# Reviewing a nanobody interface with serine acetyltransferase

This site on serine acetyltransferase, from a bacterium of the FCB group, posed a problem of mixed chemistry. Its strands and loops set charged side chains beside small hydrophobic patches and exposed backbone, so a nanobody had to cover nonpolar surface without leaving buried polar groups unpaired.

Target sequence: MINSIEKLHSYKTEDLKRYGNHKPTFKDLILHNESWYIYQYIKHLRYVEYYRNTKKSKILFLYHFFKYKRLGFKLKITIYPNTVGPGFRIYHVGDFIHVKPTCRIGRNCTILPGVVFGNKYEQADNAPVVVGDNCYLGLGAKIFGSVKIGNNVTIGANSVVTKDIPDNAIVGGIPAKIIRFKGNANKERE

Starting nanobody: QVQLVETGGGLVQTGGSLRLSCKASGRTFRIDYMGWFRQAPGKERDFVAKIERVQDIETYADSVKGRFTISRDNASNMVYLLMNNLKPEDTAVYYCAASDRMTIKSLGPEEFDYWGQGTQVTVSS

The two are predicted to dock like this:
Amino acid sequence: MINSIEKLHSYKTEDLKRYGNHKPTFKDLILHNESWYIYQYIKHLRYVEYYRNTKKSKILFLYHFFKYKRLGFKLKITIYPNTVGPGFRIYHVGDFIHVKPTCRIGRNCTILPGVVFGNKYEQADNAPVVVGDNCYLGLGAKIFGSVKIGNNVTIGANSVVTKDIPDNAIVGGIPAKIIRFKGNANKERE
Amino acid sequence: QVQLVETGGGLVQTGGSLRLSCKASGRTFRIDYMGWFRQAPGKERDFVAKIERVQDIETYADSVKGRFTISRDNASNMVYLLMNNLKPEDTAVYYCAASDRMTIKSLGPEEFDYWGQGTQVTVSS
């Protein structure tokens, strides 16, 4: 949660690391490279979180809020404030991304286009989804809460997740099932 | 199931410092909150501090704010309590606790489903 200037700077630093510490430049803007627009969206999201949580400036909140909303509409991205941890990376746009208010996503996660967090049932309330650190959510994956996803999980493209996923799992399919475990966890299960 | 093991308790002088550690094992991905409670002789378990798993939201009891710091290390499944400027009133058995609830509404022990064995902290005058 970005509730101090120190946390704001830390989150922005961790986000920039996902670009190899080289933020998109004016050249990327001129060429309409998607990386510039995605970077700006996440940057404004971080400022929206800061000013909403600290209430330090209504004017700066509104400035960043309108920038974040405009970019979100343009990119077809909806990520609610206080849902994604530092080091967050979206690769590509071109399909709809939705991260609902009841999501909590850890550090260094990657989301591809078409990833949506939803509910299992038509009448369900905003069922929470918790995602650990260092997860990769593949193109078009759907995660239907309530679901707990561990650390270092890879969700394959177009997978539908309806059940909890333990640490280090690679999952895929409809419904998503564990394909294998990464590293030492995989050795222990062999 | 989740198992919690505390270490780092002991005897310390007033004004001193101690660092408690808690190792979580088992299905730790299900744990959304970890924290510390303490129990002095003849008293109920009192909340000390908690930390939320994915966004590191820290909460402290008023009696320890500014003196105690909770932190975690996801890679090692460790939670730490750094206790500075210790007072005789801090003498208690300290328990590591964990909750698999995605939202908790109180700071009471009823919100926590998993407990360690406890470690004694004694602060002498």

All structures and binding outcomes here were computed rather than measured. Numbering runs sequentially along each chain and follows no antibody scheme. Each mutant was made from, and compared with, the best design up to that point, called the parent sequence.

## 1. R30S

Binder R30, in CDR1, formed a salt bridge with target D164 and a backbone hydrogen bond to target K148. The R30S change seemed to hurt predicted binding badly, and it was dropped. The mutant could not be placed reliably on the target. Serine retains the backbone groups, so the loss may have reflected its much shorter side chain.

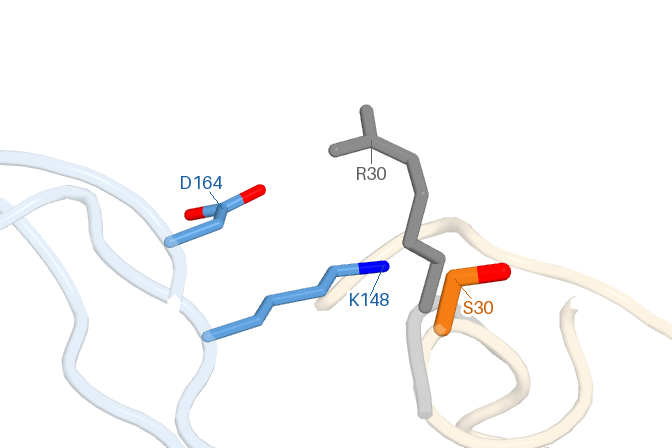
Binder edit R30S, with the old side chain in gray, the new one in orange, and target K148 and D164 in blue. In every panel, a dashed line is a polar contact in that particular model; the text goes by what most predictions agree on, which may be fewer bonds.

## 2. D32T

Binder D32, also in CDR1, lay against target K148 and formed a salt bridge with it. With D32T, the modelled hold on the target tightened, and this mutant became the parent sequence. T32 only grazed target V130 and K148, and binder R30 now sat near the like-charged lysine. These contacts did not explain the gain, although threonine may cost less to desolvate than aspartate.

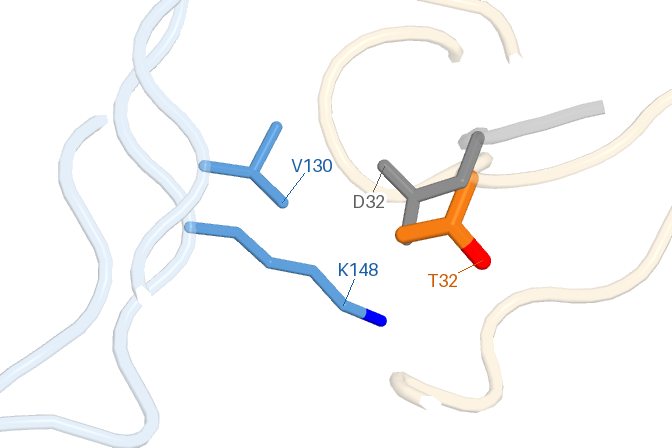
D32T beside target V130 and K148.

## 3. Y33W

Binder Y33 in CDR1 had no consistent target contact. The Y33W mutant's predicted binding was on par with that of the parent sequence, which was retained. Tryptophan just reached target R104, probably too lightly for the larger ring to matter.

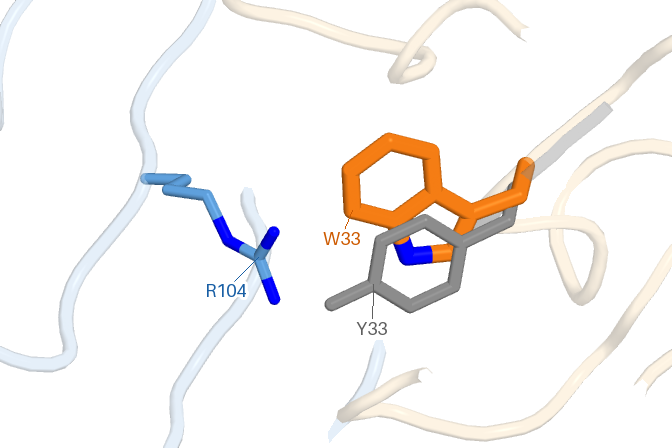
Y33W beside target R104.

## 4. F29M and I57M

Binder F29 in CDR1 rested on target I165 and P166, and binder I57 in CDR2 on target M1. The two edits sharply reduced predicted engagement and were discarded.

M57 still met target M1, while M29 touched target K148 and P166 but left I165. Binder E52 and E58 gained salt bridges to target R104 and K7, respectively, but binder R30 lost its bridge to target D164. A flexible methionine may have replaced the flat ring poorly, though neither edit was isolated.

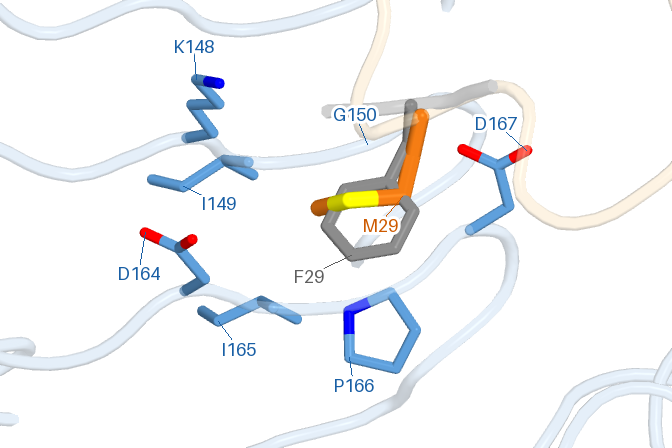
F29M among target residues including K148, I165 and P166.

## 5. I57P

Binder I57, which leaned on target M1, was next changed alone. I57P seemed to do little to predicted binding, so the parent sequence stood. Proline kept that contact, and additions elsewhere, including a hydrogen bond from binder R53 to the backbone of target I149, brought no clear benefit. The position appeared tolerant.

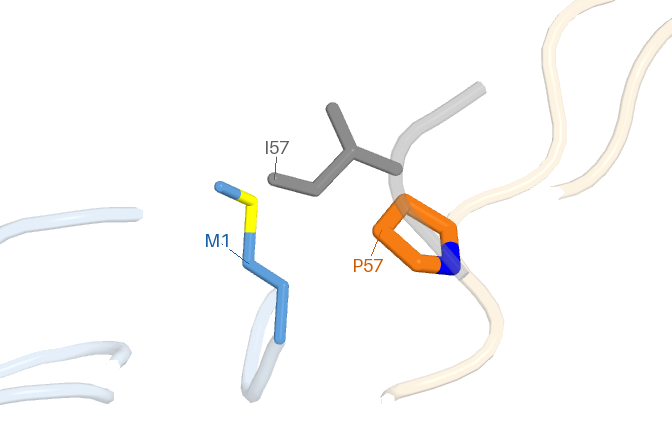
I57P beside target M1.

## 6. V54Y and D100W

Binder V54 in CDR2 sat against target R104, I105 and V130, while binder D100 in CDR3 made a backbone hydrogen bond to target K148. With V54Y and D100W, the computed hold loosened greatly, and neither was kept. No dependable binding arrangement emerged. Either bulky ring could have crowded the interface.

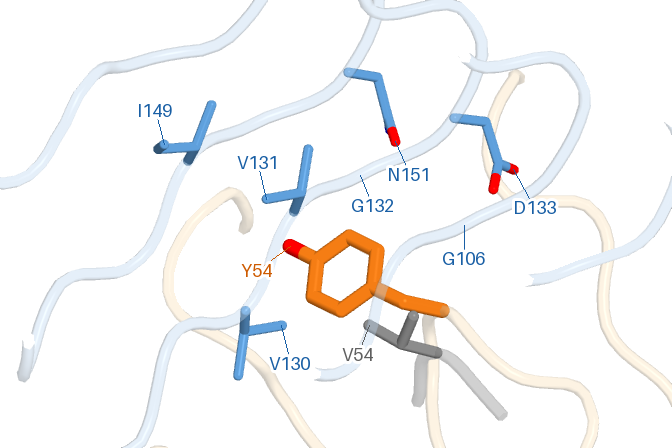
V54Y near target residues including G106, V130 and D133.

## 7. T32D and M102L

Binder T32 brushed target V130 and K148, and binder M102 in CDR3 covered target P128, V129, V130 and K148. The double mutant was predicted to bind far more weakly than the parent sequence and was set aside.

D32 regained its salt bridge. L102 made a backbone hydrogen bond to target R104 but no longer covered the two valines. Aspartate had already proved the poorer choice at position 32, and leucine's shorter reach probably added to the cost.

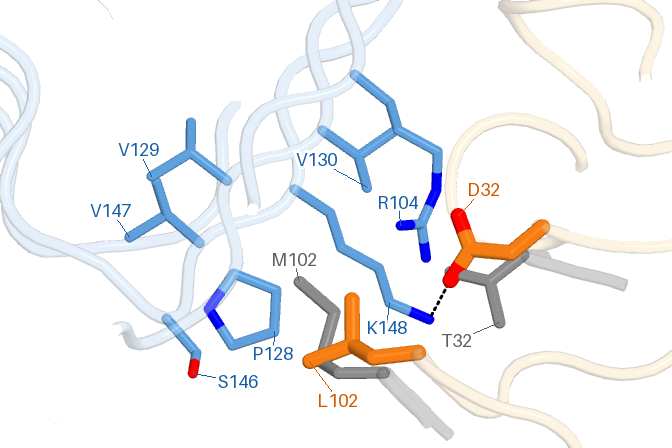
M102L and T32D with target residues including R104, P128, V130 and K148.

## 8. M102G

This edit removed the binder side chain that spanned target P128, V129, V130 and K148. Predicted engagement fell steeply, and methionine stayed. The mutant had no credible docked position. Lost hydrophobic contact was a likely cause, although glycine could also have made CDR3 too flexible.

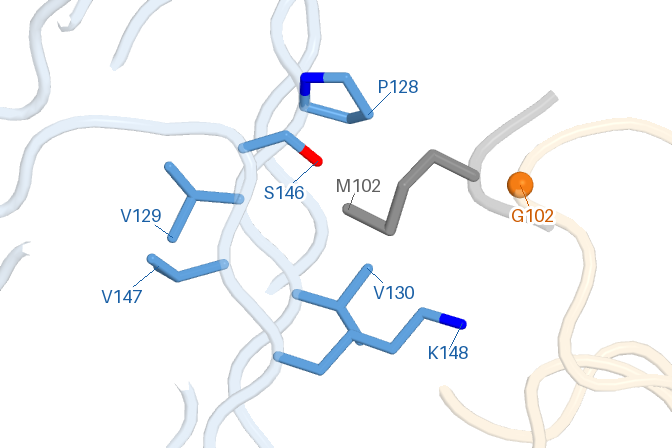
M102G facing target P128 to V130 and S146 to K148.

## 9. F29M and R101K

Binder F29 lay over target I165 and P166, whereas binder R101 in CDR3 only skimmed target K148. The paired change seemed to do severe harm to predicted binding and was rejected. The modelled complex was too uncertain to interpret. Both mutants containing F29M had now fared badly, which suggested a need for the ring without isolating it.

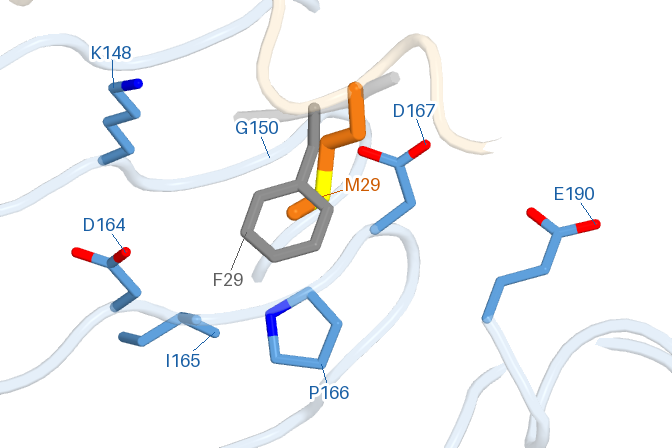
F29M near target residues including D164, I165 and P166.

## 10. F29Y and M102F

Binder F29 contacted target I165 and P166, and binder M102 occupied the patch around target P128 and V130. With F29Y and M102F, the predicted hold tightened, and both entered the parent sequence.

Y29 kept the same partners. F102 gave up target V129 but added S146 and V147 while retaining P128, V130 and K148. Elsewhere, binder D56 gained a backbone hydrogen bond to target K7, and binder Q55 lost one to target M1. Broader coverage by the phenyl ring was a plausible reason for the gain, but tyrosine may also have contributed.

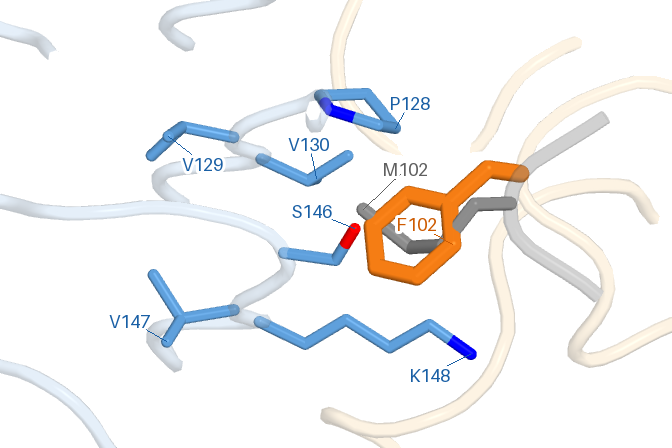
M102F facing target P128 to V130 and S146 to K148.

## 11. R30L and V54P

By now binder R30 retained its backbone hydrogen bond to target K148 but showed no salt bridge. Binder V54 touched target R104 and V130. The mutant carrying R30L and V54P was predicted to bind more strongly than the parent sequence and replaced it.

L30 preserved the backbone bond, so a positive charge was evidently dispensable there. P54 extended its contacts to target I105 and G106, and binder framework residue N74 gained a hydrogen bond to target N151, although the bond to target K7 disappeared. Proline may have steadied CDR2 in a close-fitting shape, but the two effects could not be separated.

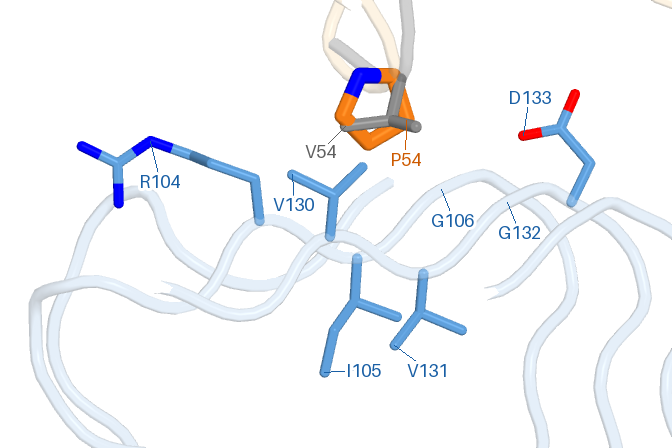
V54P against target R104 to G106 and V130 to D133.

## 12. R27L, Y29N and F102L

Binder R27 in CDR1 had no lasting partner, binder Y29 covered target I165 and P166, and binder F102 lay across the target patch around V130 and V147. Together the edits greatly reduced computed engagement, and none was carried forward. No trustworthy bound structure resulted. Removing two aromatic contacts at once was the likeliest explanation.

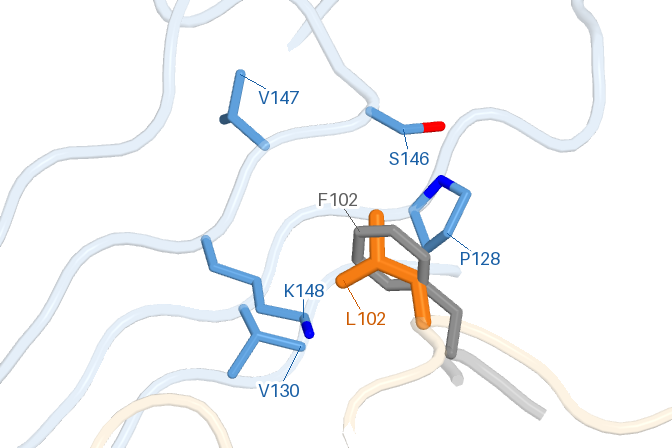
F102L with target P128, V130 and S146 to K148.

## 13. L30R and D100L

Binder L30 and D100 each made a backbone hydrogen bond to target K148. The L30R and D100L changes seemed to have little net effect on predicted binding, leaving the parent sequence in place. Both bonds survived, as main-chain interactions can when side chains change. Both positions probably tolerated these swaps, though opposing effects could have cancelled.

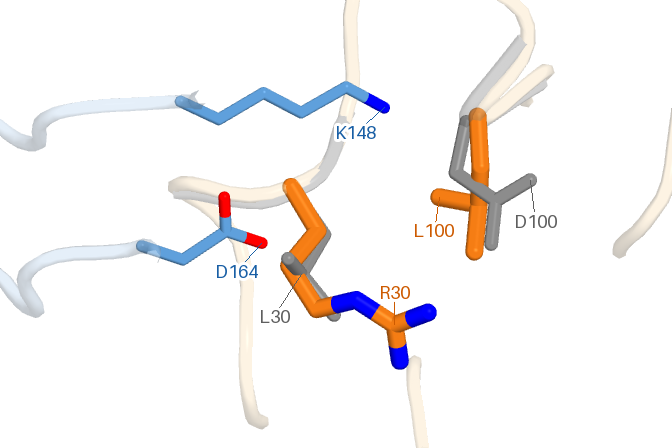
L30R and D100L with target K148 and D164.

## 14. Q55L, I57D and D100L

Binder Q55 in CDR2 hydrogen-bonded to the backbone of target T83 and I105, binder I57 touched target M1, and binder D100 had its backbone bond to target K148. With all three edits, the modelled hold tightened, giving a new parent sequence.

L55 settled against target T83 and R104, D57 hydrogen-bonded to the backbone of target M1, and L100 kept the existing bond. Exchanging polar and nonpolar roles within CDR2 may have suited this surface better, though no single edit could be credited.

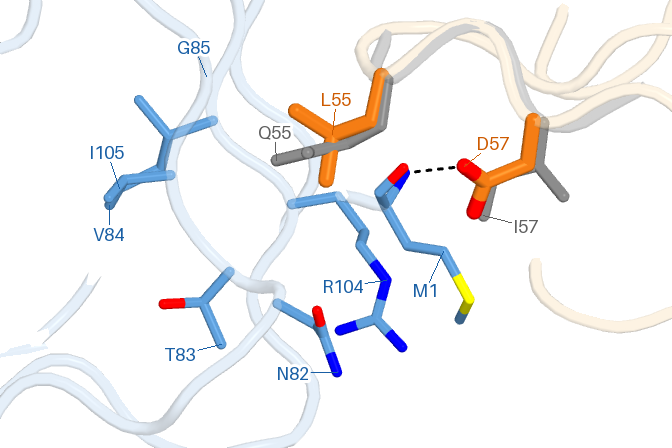
Q55L and I57D among target residues including M1, T83, R104 and I105.

## 15. Y29Q and E52R

Binder Y29 rested on target I165 and P166, and binder E52 in CDR2 lightly touched target R104. This mutant's expected binding was far weaker than that of the parent sequence, which was kept.

Q29 reached only target P166, R52 brought positive charge close to target R104, and binder D57 lost its bond to target M1. Reduced packing and charge repulsion could both have contributed.

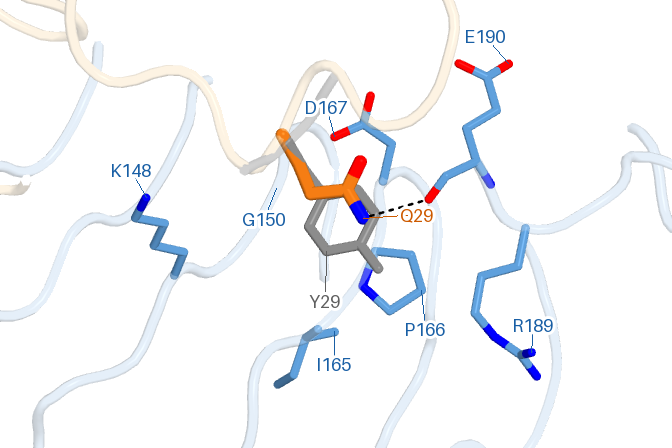
Y29Q near target residues including I165, P166 and D167.

## What the predictions favored

The best design was mutant 14, predicted to bind far better than the starting nanobody. It carried F29Y, R30L, D32T, V54P, Q55L, I57D, D100L and M102F.

Final nanobody: QVQLVETGGGLVQTGGSLRLSCKASGRTYLITYMGWFRQAPGKERDFVAKIERPLDDETYADSVKGRFTISRDNASNMVYLLMNNLKPEDTAVYYCAASLRFTIKSLGPEEFDYWGQGTQVTVSS

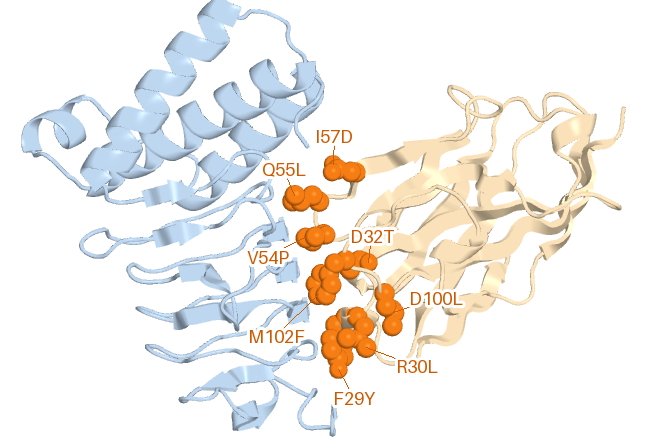
The whole final complex, with the target in pale blue, the binder in pale orange, and side chains that differ from the start as orange spheres.

The predictions favored two aromatic anchors on the binder: position 29 over target I165 and P166, and position 102 across target P128, V130 and S146 to K148. Target K148 also took part in backbone hydrogen bonds with binder positions 30 and 100, both of which accepted leucine. At binder position 32, neutral threonine was preferred to a salt-bridging aspartate, the only gain traced to a single edit.

In CDR2, the favored combination was a compact P54 against target R104 to G106, a nonpolar L55 beside target T83, and D57 accepting a hydrogen bond from the backbone of target M1. Binder N74 added hydrogen bonds to target D133 and N151.

The predictions argued directly against serine at binder position 30 and glycine at 102. With less certainty, because the edits came in groups, they also disfavored nonaromatic residues at 29, leucine at 102, large rings at 54 and 100 together, and a positive charge at 52 facing target R104.